# Mutating a nanobody against Actinomadura PhnB

The target was the PhnB protein from Actinomadura.

Target sequence: MNLFPKLVVDDASRAVEFYTTVLGLQETERFETPDEKIVHVRLVHGDVQLTLKDEDAVDAGPTALGLDRSPVIINLDVADPDAVASRMEAGGATVIYPVEDHPYGRMGRLRDPFGHVWIVRRLDGG

Starting nanobody, numbered sequentially along the chain like the target: QVQLQESGGGLVQAGGSLRLSCAASGSVISGGLVGWYRQAPGKQREFVAISYLGRINYAGSVKGRFTISRDNAKNTVYLQMNSLEPEDTAVYYCNVMRGSSEYWGQGTQVTVSA

In silico complex, binder last:
Amino acid sequence: MNLFPKLVVDDASRAVEFYTTVLGLQETERFETPDEKIVHVRLVHGDVQLTLKDEDAVDAGPTALGLDRSPVIINLDVADPDAVASRMEAGGATVIYPVEDHPYGRMGRLRDPFGHVWIVRRLDGG
Amino acid sequence: QVQLQESGGGLVQAGGSLRLSCAASGSVISGGLVGWYRQAPGKQREFVAISYLGRINYAGSVKGRFTISRDNAKNTVYLQMNSLEPEDTAVYYCNVMRGSSEYWGQGTQVTVSA
């Protein structure tokens, strides 16, 4: 059994550039409409999978843009959360809570340029 | 294959300055996410400075003292380090992320004596 999200964004091509560059994910498949809307793209790193699609008027939207609070928070465990959070911020993410030490580990919270919220946390044993 | 080569490390007295350079063998600096990282003995690697899409971020411990810059025409990234303190002693690494590609240099030693 595999479980992974499909993120709905206002510009999936730009989102691919962000997630591949900032998180080091690799694109492995893409399906587009004839007018170049992305209906599915898969990004991977080891066992991690993230999928994306463009917003459309029929089945996917609104995007997370403009929400004060997200109904979904994505957990990302990485070896160096300070570096990952800094790369996300350089790519246009905003810091909700800075990466710092907490009783449950080193973590921070960011909103990416597409409105999705991430907890970036140090991988246990790192 | 693209390679990154750091230079400009060495021994410097506290309060001094050094400028690190990172030369890329291919055209990866333009449009890339470039950064400097450091690892001191007995510590985990930490980010120092990151530059991407006209935005720059510094680690809190170096903000105001260190400056990252790039020269896209020369395929080179720089780190100007001012007001150096013994706690800045580390191996400094250059990193470039571009699309799904990630590049690292071999590192250059910086030693700051009291």

Every structure and binding outcome here came from prediction, and none was measured.

## Round 1

Four nanobody mutations were combined: isoleucine 50 to valine, tyrosine 52 to arginine, arginine 55 to valine and serine 100 to tryptophan. The variant ranked far below the starting design, which remained the baseline.

In CDR2, Ile50 had rested against target Ser86 and Arg87, Tyr52 against Thr21, Val22, Ala90 and Gly91, and Arg55 against Ala90 and Gly92. Ser100, in CDR3, had met target Gln26. The variant could not be placed reliably, so its contacts were unknown. A charge at 52 may have suited that largely nonpolar patch poorly, though any of the mutations could have contributed.

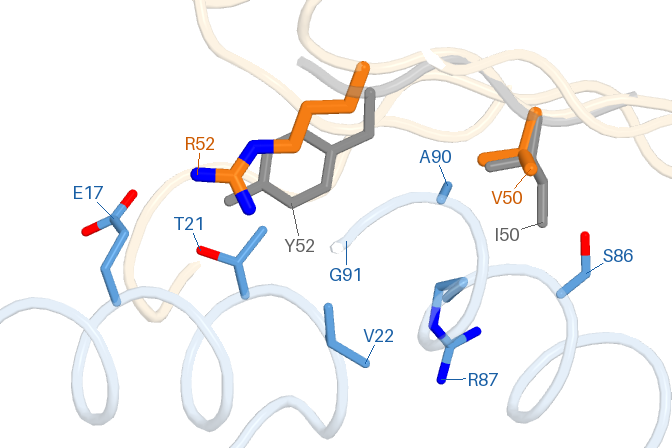
Tyrosine 52 to arginine and isoleucine 50 to valine, overlaid on the baseline pose near target Val22, Arg87 and Ala90, with old side chains gray, new ones orange and target residues blue. These views use one predicted model apiece and draw its polar contacts as dashes; only those that persist from model to model count as bonds in the text.

## Round 2

Leucine 33 to isoleucine, tyrosine 52 to arginine and asparagine 57 to threonine together scored far below the baseline.

Leu33, in CDR1, had lain against target Thr21, Val22 and Arg87, while Asn57, in CDR2, had hydrogen-bonded to the target's Ser86 backbone. No dependable complex emerged. Arg52 recurred from round 1, making it a suspect, but the new side chains at 33 and 57 also branched closer to the backbone and may have fitted differently.

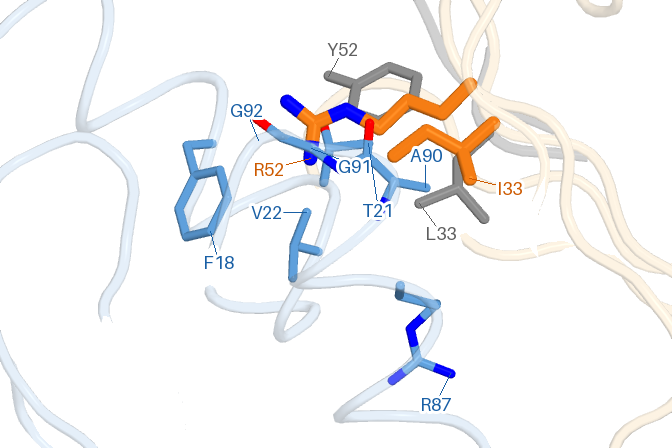
Tyrosine 52 to arginine and leucine 33 to isoleucine, overlaid on the baseline pose beside target Thr21, Val22 and Arg87.

## Round 3

The mutations were isoleucine 50 to threonine, asparagine 57 to aspartate, glycine 99 to alanine and serine 100 to asparagine. Predicted binding was much weaker.

The binding mode became uncertain. Threonine put a hydroxyl at a hydrocarbon contact, and aspartate lacked the side-chain hydrogen-bond donor of Asn57. In CDR3, the Gly99 backbone had bonded to target Thr21, and alanine could have restricted that turn. These possibilities could not be separated.

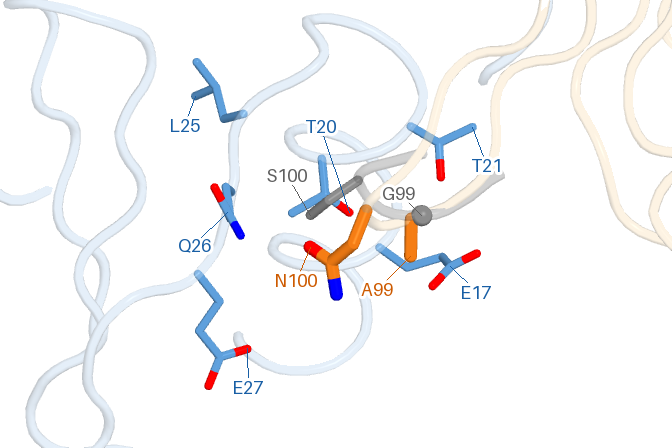
Serine 100 to asparagine and glycine 99 to alanine, overlaid on the baseline pose near target Thr20, Thr21 and Gln26.

## Round 4

Serine 100 to glycine, made alone, ranked higher and became the baseline.

Where Ser100 had touched target Gln26, Gly100 formed a backbone-to-backbone hydrogen bond with target Thr20. Meanwhile, the nanobody's Gly99 lost its bond to Thr21. Glycine allows unusual backbone angles, so the loop probably settled into a more favorable arrangement, trading one bond for another.

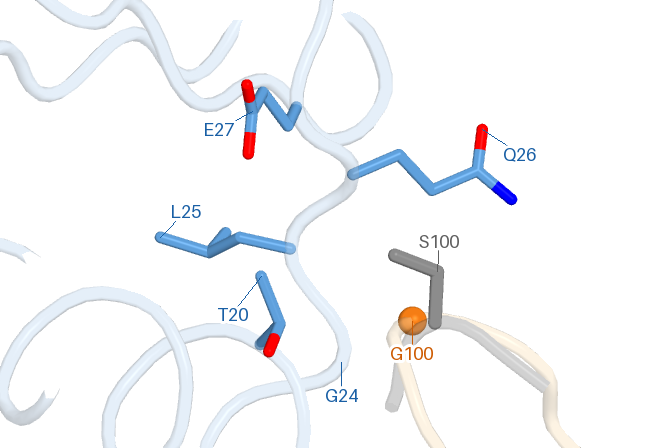
Serine 100 to glycine, with target Thr20, Gly24 and Gln26.

## Round 5

With isoleucine 50 to tyrosine as its only mutation, the next variant ranked far worse.

Ile50 had sat against Ser86 and Arg87 on a target helix, and with tyrosine there the prediction found no convincing placement. A long, rigid ring probably could not fit the space that a compact aliphatic side chain had filled.

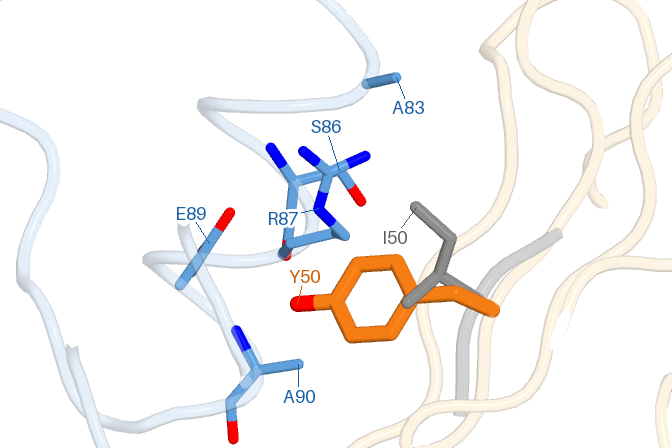
Isoleucine 50 to tyrosine, overlaid on the baseline pose by target Ser86 and Arg87.

## Round 6

Leucine 33 to tyrosine, tyrosine 52 to glutamine and glycine 100 to leucine gave a design far inferior by the score.

Its orientation on the target was unresolved. Leu33 and Tyr52 had shared target Thr21 and Val22, so the mutations added bulk on one side of that patch and removed an aromatic face from the other. Leu100 may also have disturbed the backbone bond to target Thr20.

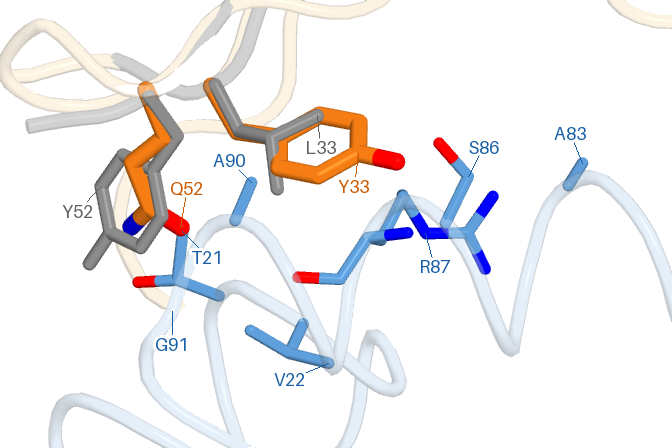
Tyrosine 52 to glutamine and leucine 33 to tyrosine, overlaid on the baseline pose near target Thr21, Val22 and Ala90.

## Round 7

This round combined leucine 33 to tyrosine, tyrosine 52 to histidine and asparagine 57 to glutamine. It ranked much lower than the baseline.

Again no trustworthy complex was predicted. Histidine kept a ring at 52, but a smaller, more polar one. Tyr33 may have crowded target Val22 and Arg87, and the longer Gln57 may have overshot the target's Ser86 backbone.

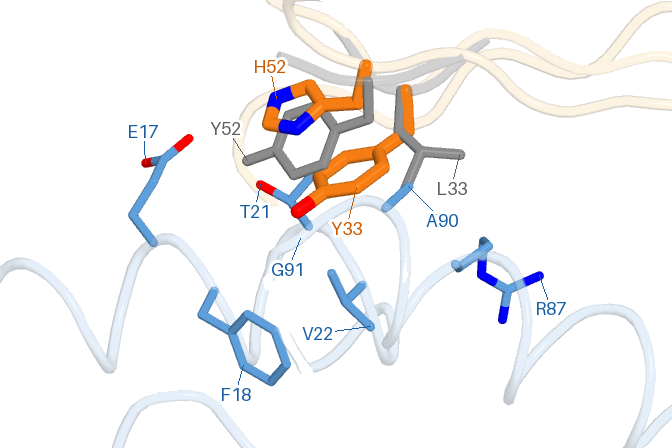
Leucine 33 to tyrosine and tyrosine 52 to histidine, overlaid on the baseline pose around target Val22, Arg87 and Ala90.

## Round 8

Leucine 53 to isoleucine, asparagine 57 to valine, glycine 99 to asparagine and serine 101 to glycine were introduced together. The design scored above the baseline, and all four were carried forward.

In CDR2, Leu53 had made no lasting contact, whereas Ile53 leaned on target Gly91. Val57 exchanged the hydrogen bond to target Ser86 for close contact with Glu89 and Ala90. Position 99 only grazed target Thr20 and Thr21 before and after, and 101 stayed clear. Added nonpolar contact around the helix end was a plausible cause, although no mutation was isolated.

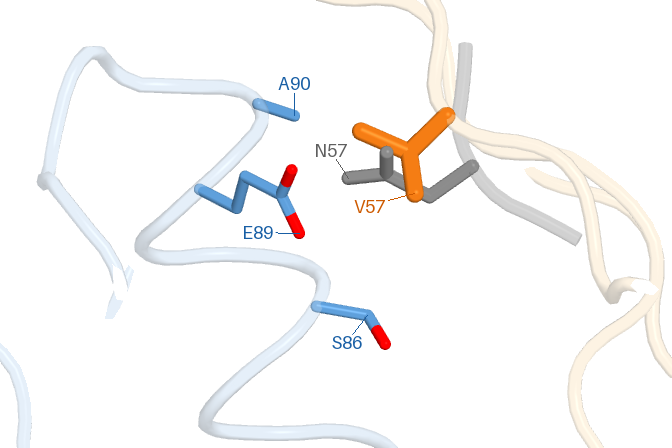
Asparagine 57 to valine, with target Ser86, Glu89 and Ala90.

## Round 9

After the single mutation asparagine 99 to glutamine, predicted binding was far weaker.

Asn99 had brushed target Thr20 and Thr21. Gln99, one methylene longer, did the same and also lightly reached Leu25. These contacts did not explain so large a drop.

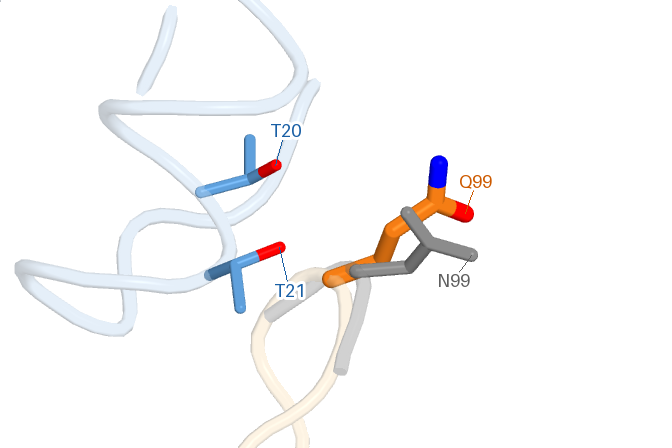
Asparagine 99 to glutamine beside target Thr20 and Thr21.

## Round 10

Glycine 100 to leucine, this time alone, ranked far lower.

Gly100 had held the backbone bond to target Thr20, and the leucine variant had no well-defined position on the target. Its branched, hydrophobic side chain may have suited this part of the loop poorly. The result showed that one of round 6's mutations could be damaging by itself.

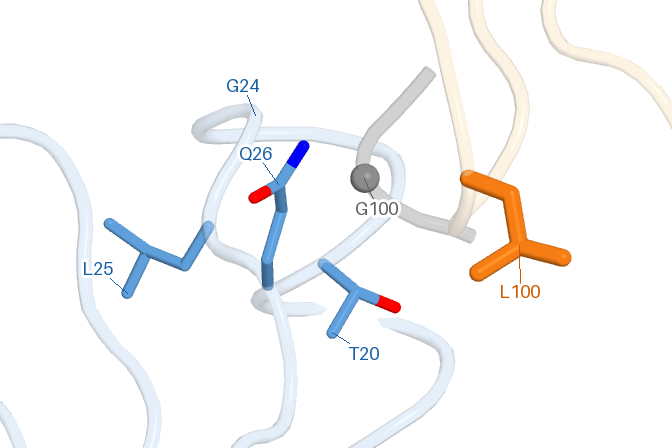
Glycine 100 to leucine, with target Thr20, Gly24 and Gln26.

## Round 11

The next mutations were arginine 55 to proline, arginine 98 to histidine and glycine 100 to arginine. The design was far superior by the score and became the baseline, keeping all three.

Each new side chain did little directly. Pro55 only skimmed target Glu89 and Ala90, where Arg55 had pressed on Ala90 and Gly92. His98, in CDR3, grazed target Thr21 as Arg98 had, and Arg100 gave up the Thr20 bond without finding a stable partner.

Elsewhere, the backbones of nanobody Ile53 and Gly54 gained hydrogen bonds to the target's Ala90 backbone. Proline restricts backbone rotation and may have shaped CDR2 for this pairing, though it was never tested alone. Evidently neither glycine at 100 nor its bond was indispensable.

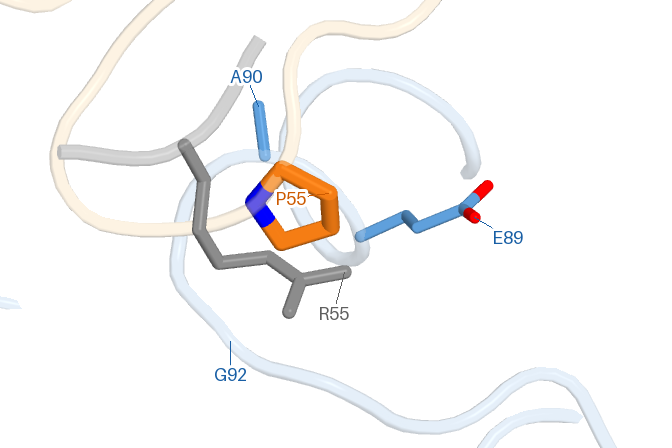
Arginine 55 to proline, with target Glu89, Ala90 and Gly92.

## Round 12

Tyrosine 52 to threonine, glycine 54 to methionine and histidine 98 to leucine together ranked far worse.

The complex could not be modelled with confidence. Threonine was probably too short to span target Val22 and Ala90 as Tyr52 had, and a side chain at 54 could have strained the turn bonded to Ala90. His98 had made only a faint contact with target Thr21.

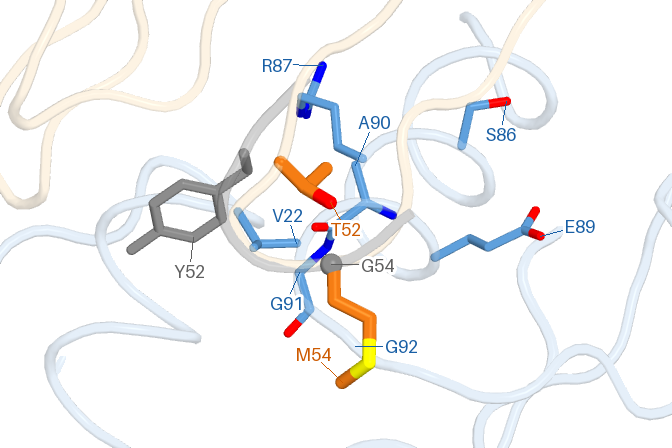
Tyrosine 52 to threonine and glycine 54 to methionine, overlaid on the baseline pose near target Val22, Ala90 and Gly91.

## Round 13

Methionine 97 to glutamine, a lone mutation in CDR3, scored far below the baseline.

Met97 had lain along target Arg87, and its replacement left the docking uncertain. Because the two side chains are similar in length, polarity was the likelier problem. Arginine has a hydrocarbon stem beneath its charged tip, which can suit a nonpolar neighbor.

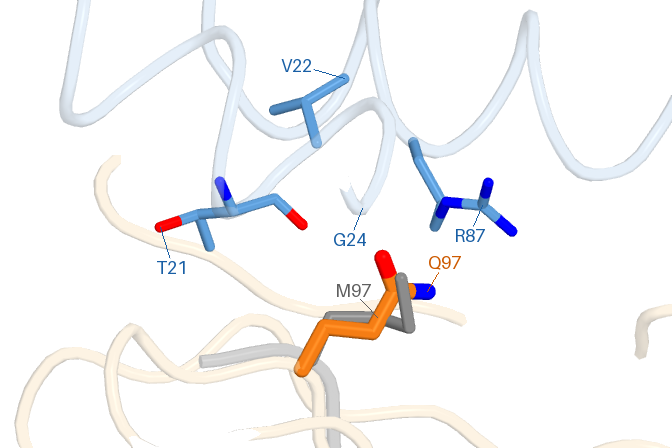
Methionine 97 to glutamine, overlaid on the baseline pose by target Thr21 and Arg87.

## Round 14

Leucine 33 to glutamine was tried on its own, and predicted binding was much weaker.

In the baseline, Leu33 nestled against target Val22 and Arg87. No credible arrangement was found for the variant. An amide there would probably have shed water without gaining compensating hydrogen bonds, echoing the result at position 97.

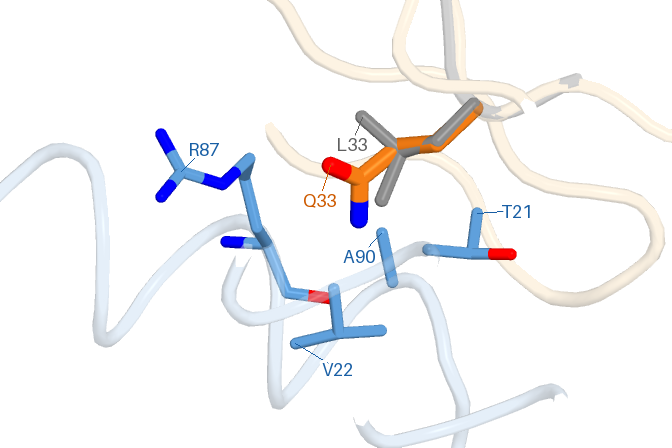
Leucine 33 to glutamine, overlaid on the baseline pose near target Val22 and Arg87.

## Round 15

Three CDR2 mutations, isoleucine 50 to methionine, tyrosine 52 to asparagine and isoleucine 53 to aspartate, ranked far below the baseline.

The variant's contacts could not be established. Met50 stayed nonpolar but changed shape against target Ser86 and Arg87. Asn52 and Asp53 put polar groups where a ring and a hydrocarbon had covered target Gly91, and the aspartate may have been repelled by nearby backbone carbonyls.

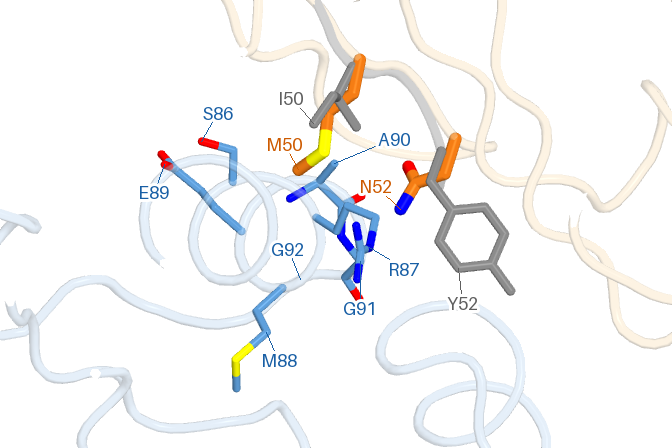
Tyrosine 52 to asparagine and isoleucine 50 to methionine, overlaid on the baseline pose around target Ser86, Arg87 and Ala90.

## Round 16

Isoleucine 53 to glycine, proline 55 to arginine and valine 57 to tyrosine made a design that was far inferior by the score.

No reliable binding mode appeared. Removing both the Ile53 side chain and the proline may have loosened the turn bonded to target Ala90. Tyrosine may also have been too large where Val57 had fitted against target Ser86, Glu89 and Ala90.

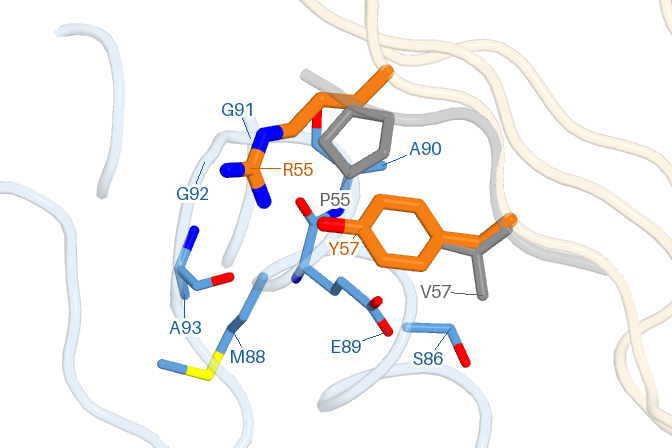
Valine 57 to tyrosine and proline 55 to arginine, overlaid on the baseline pose near target Ser86, Glu89 and Ala90.

## Round 17

This variant carried tyrosine 52 to histidine, isoleucine 53 to arginine, proline 55 to arginine and asparagine 99 to aspartate. It ranked much lower.

Its placement was doubtful. The CDR2 mutations brought polarity and charge to the small target residues Ala90 and Gly91, which offer no charged partner. Asp99 added a charge near target Thr20 and Thr21. No single cause could be assigned.

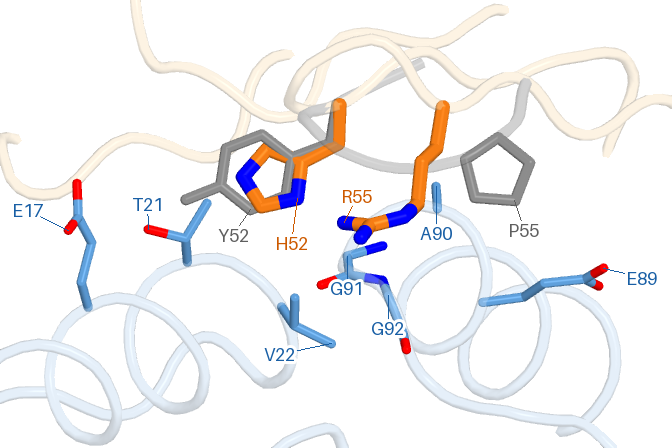
Tyrosine 52 to histidine and proline 55 to arginine, overlaid on the baseline pose by target Val22, Glu89 and Ala90.

## Round 18

With proline 55 to arginine, valine 57 to asparagine and methionine 97 to aspartate, the design scored far below the baseline.

The prediction settled on no clear complex. Arg55 and Asn57 had both been present in earlier baselines, which cast suspicion on Asp97. A salt bridge with target Arg87 might have seemed attractive, but round 13 had suggested that this position preferred nonpolar contact.

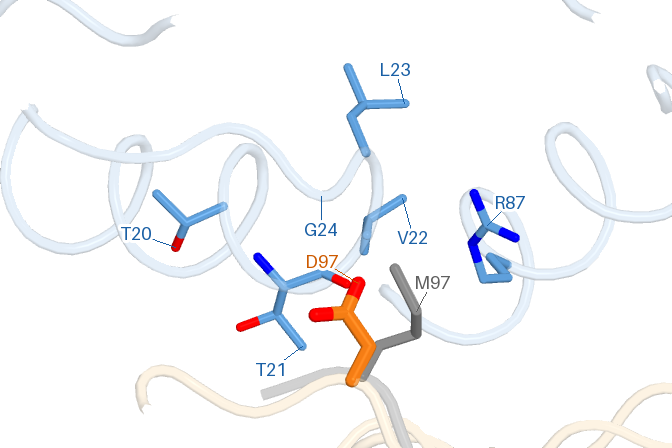
Methionine 97 to aspartate, overlaid on the baseline pose near target Thr21 and Arg87.

## Round 19

Isoleucine 53 to leucine, valine 57 to alanine, methionine 97 to glycine and asparagine 99 to aspartate were combined. Predicted binding was far weaker.

The variant could not be positioned with any certainty. Gly97 removed the side chain that had met target Arg87, and Ala57 offered less surface to Ser86, Glu89 and Ala90. Lost nonpolar contact was a reasonable inference, though Leu53 and Asp99 may have contributed.

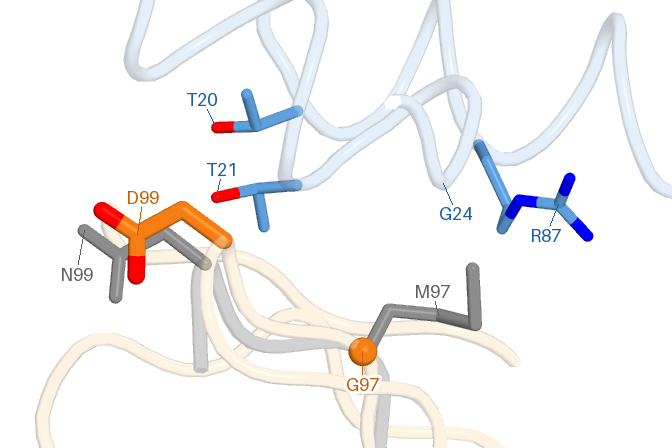
Asparagine 99 to aspartate and methionine 97 to glycine, overlaid on the baseline pose near target Thr20, Thr21 and Arg87.

## What the predictions favored

The best design came from round 11 and ranked far above the start, with a confidently predicted interface. It carried Ile53, Pro55, Val57, His98, Asn99, Arg100 and Gly101 as its mutations.

Final sequence: QVQLQESGGGLVQAGGSLRLSCAASGSVISGGLVGWYRQAPGKQREFVAISYIGPIVYAGSVKGRFTISRDNAKNTVYLQMNSLEPEDTAVYYCNVMHNRGEYWGQGTQVTVSA

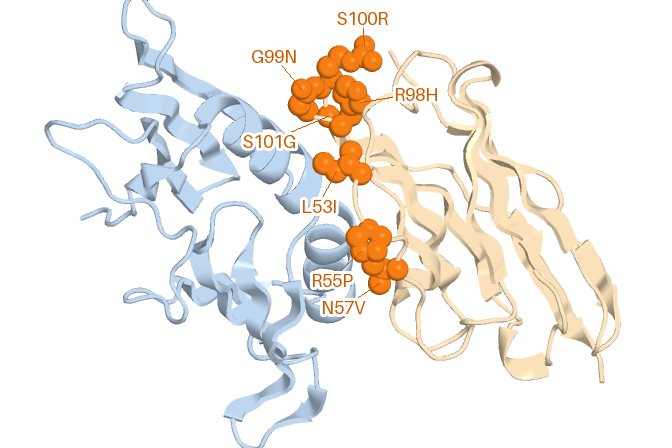
The whole final complex, with the target pale blue, the nanobody pale orange and side chains that differ from the start as orange spheres.

The predictions favored a close, largely nonpolar fit against two target helices, one bearing Thr21 and Val22 and the other running from Asp82 to Gly91. Nanobody Leu33, Ile50 and Met97 surrounded target Arg87, and single mutations pointed to nonpolar side chains of moderate size at all three. Tyr52 spanned both helices, and every variant replacing it ranked far lower, though always with other mutations present. Framework Tyr37 and Phe47, never varied, covered target Ala83, with Phe47 also reaching Asp82 and Ser86.

At the helix end, the favored CDR2 had branched nonpolar Ile53 and Val57, Pro55 in the turn, and backbone hydrogen bonds from Ile53 and Gly54 to target Ala90. These features arose in combinations, so their separate worth remained uncertain.

The predictions argued against polar side chains at 33 and 97, a bulky ring at 50, and losing the tyrosine at 52. Glutamine at 99 and leucine at 100 were also best avoided, even though those positions had little contact with the target in the final model.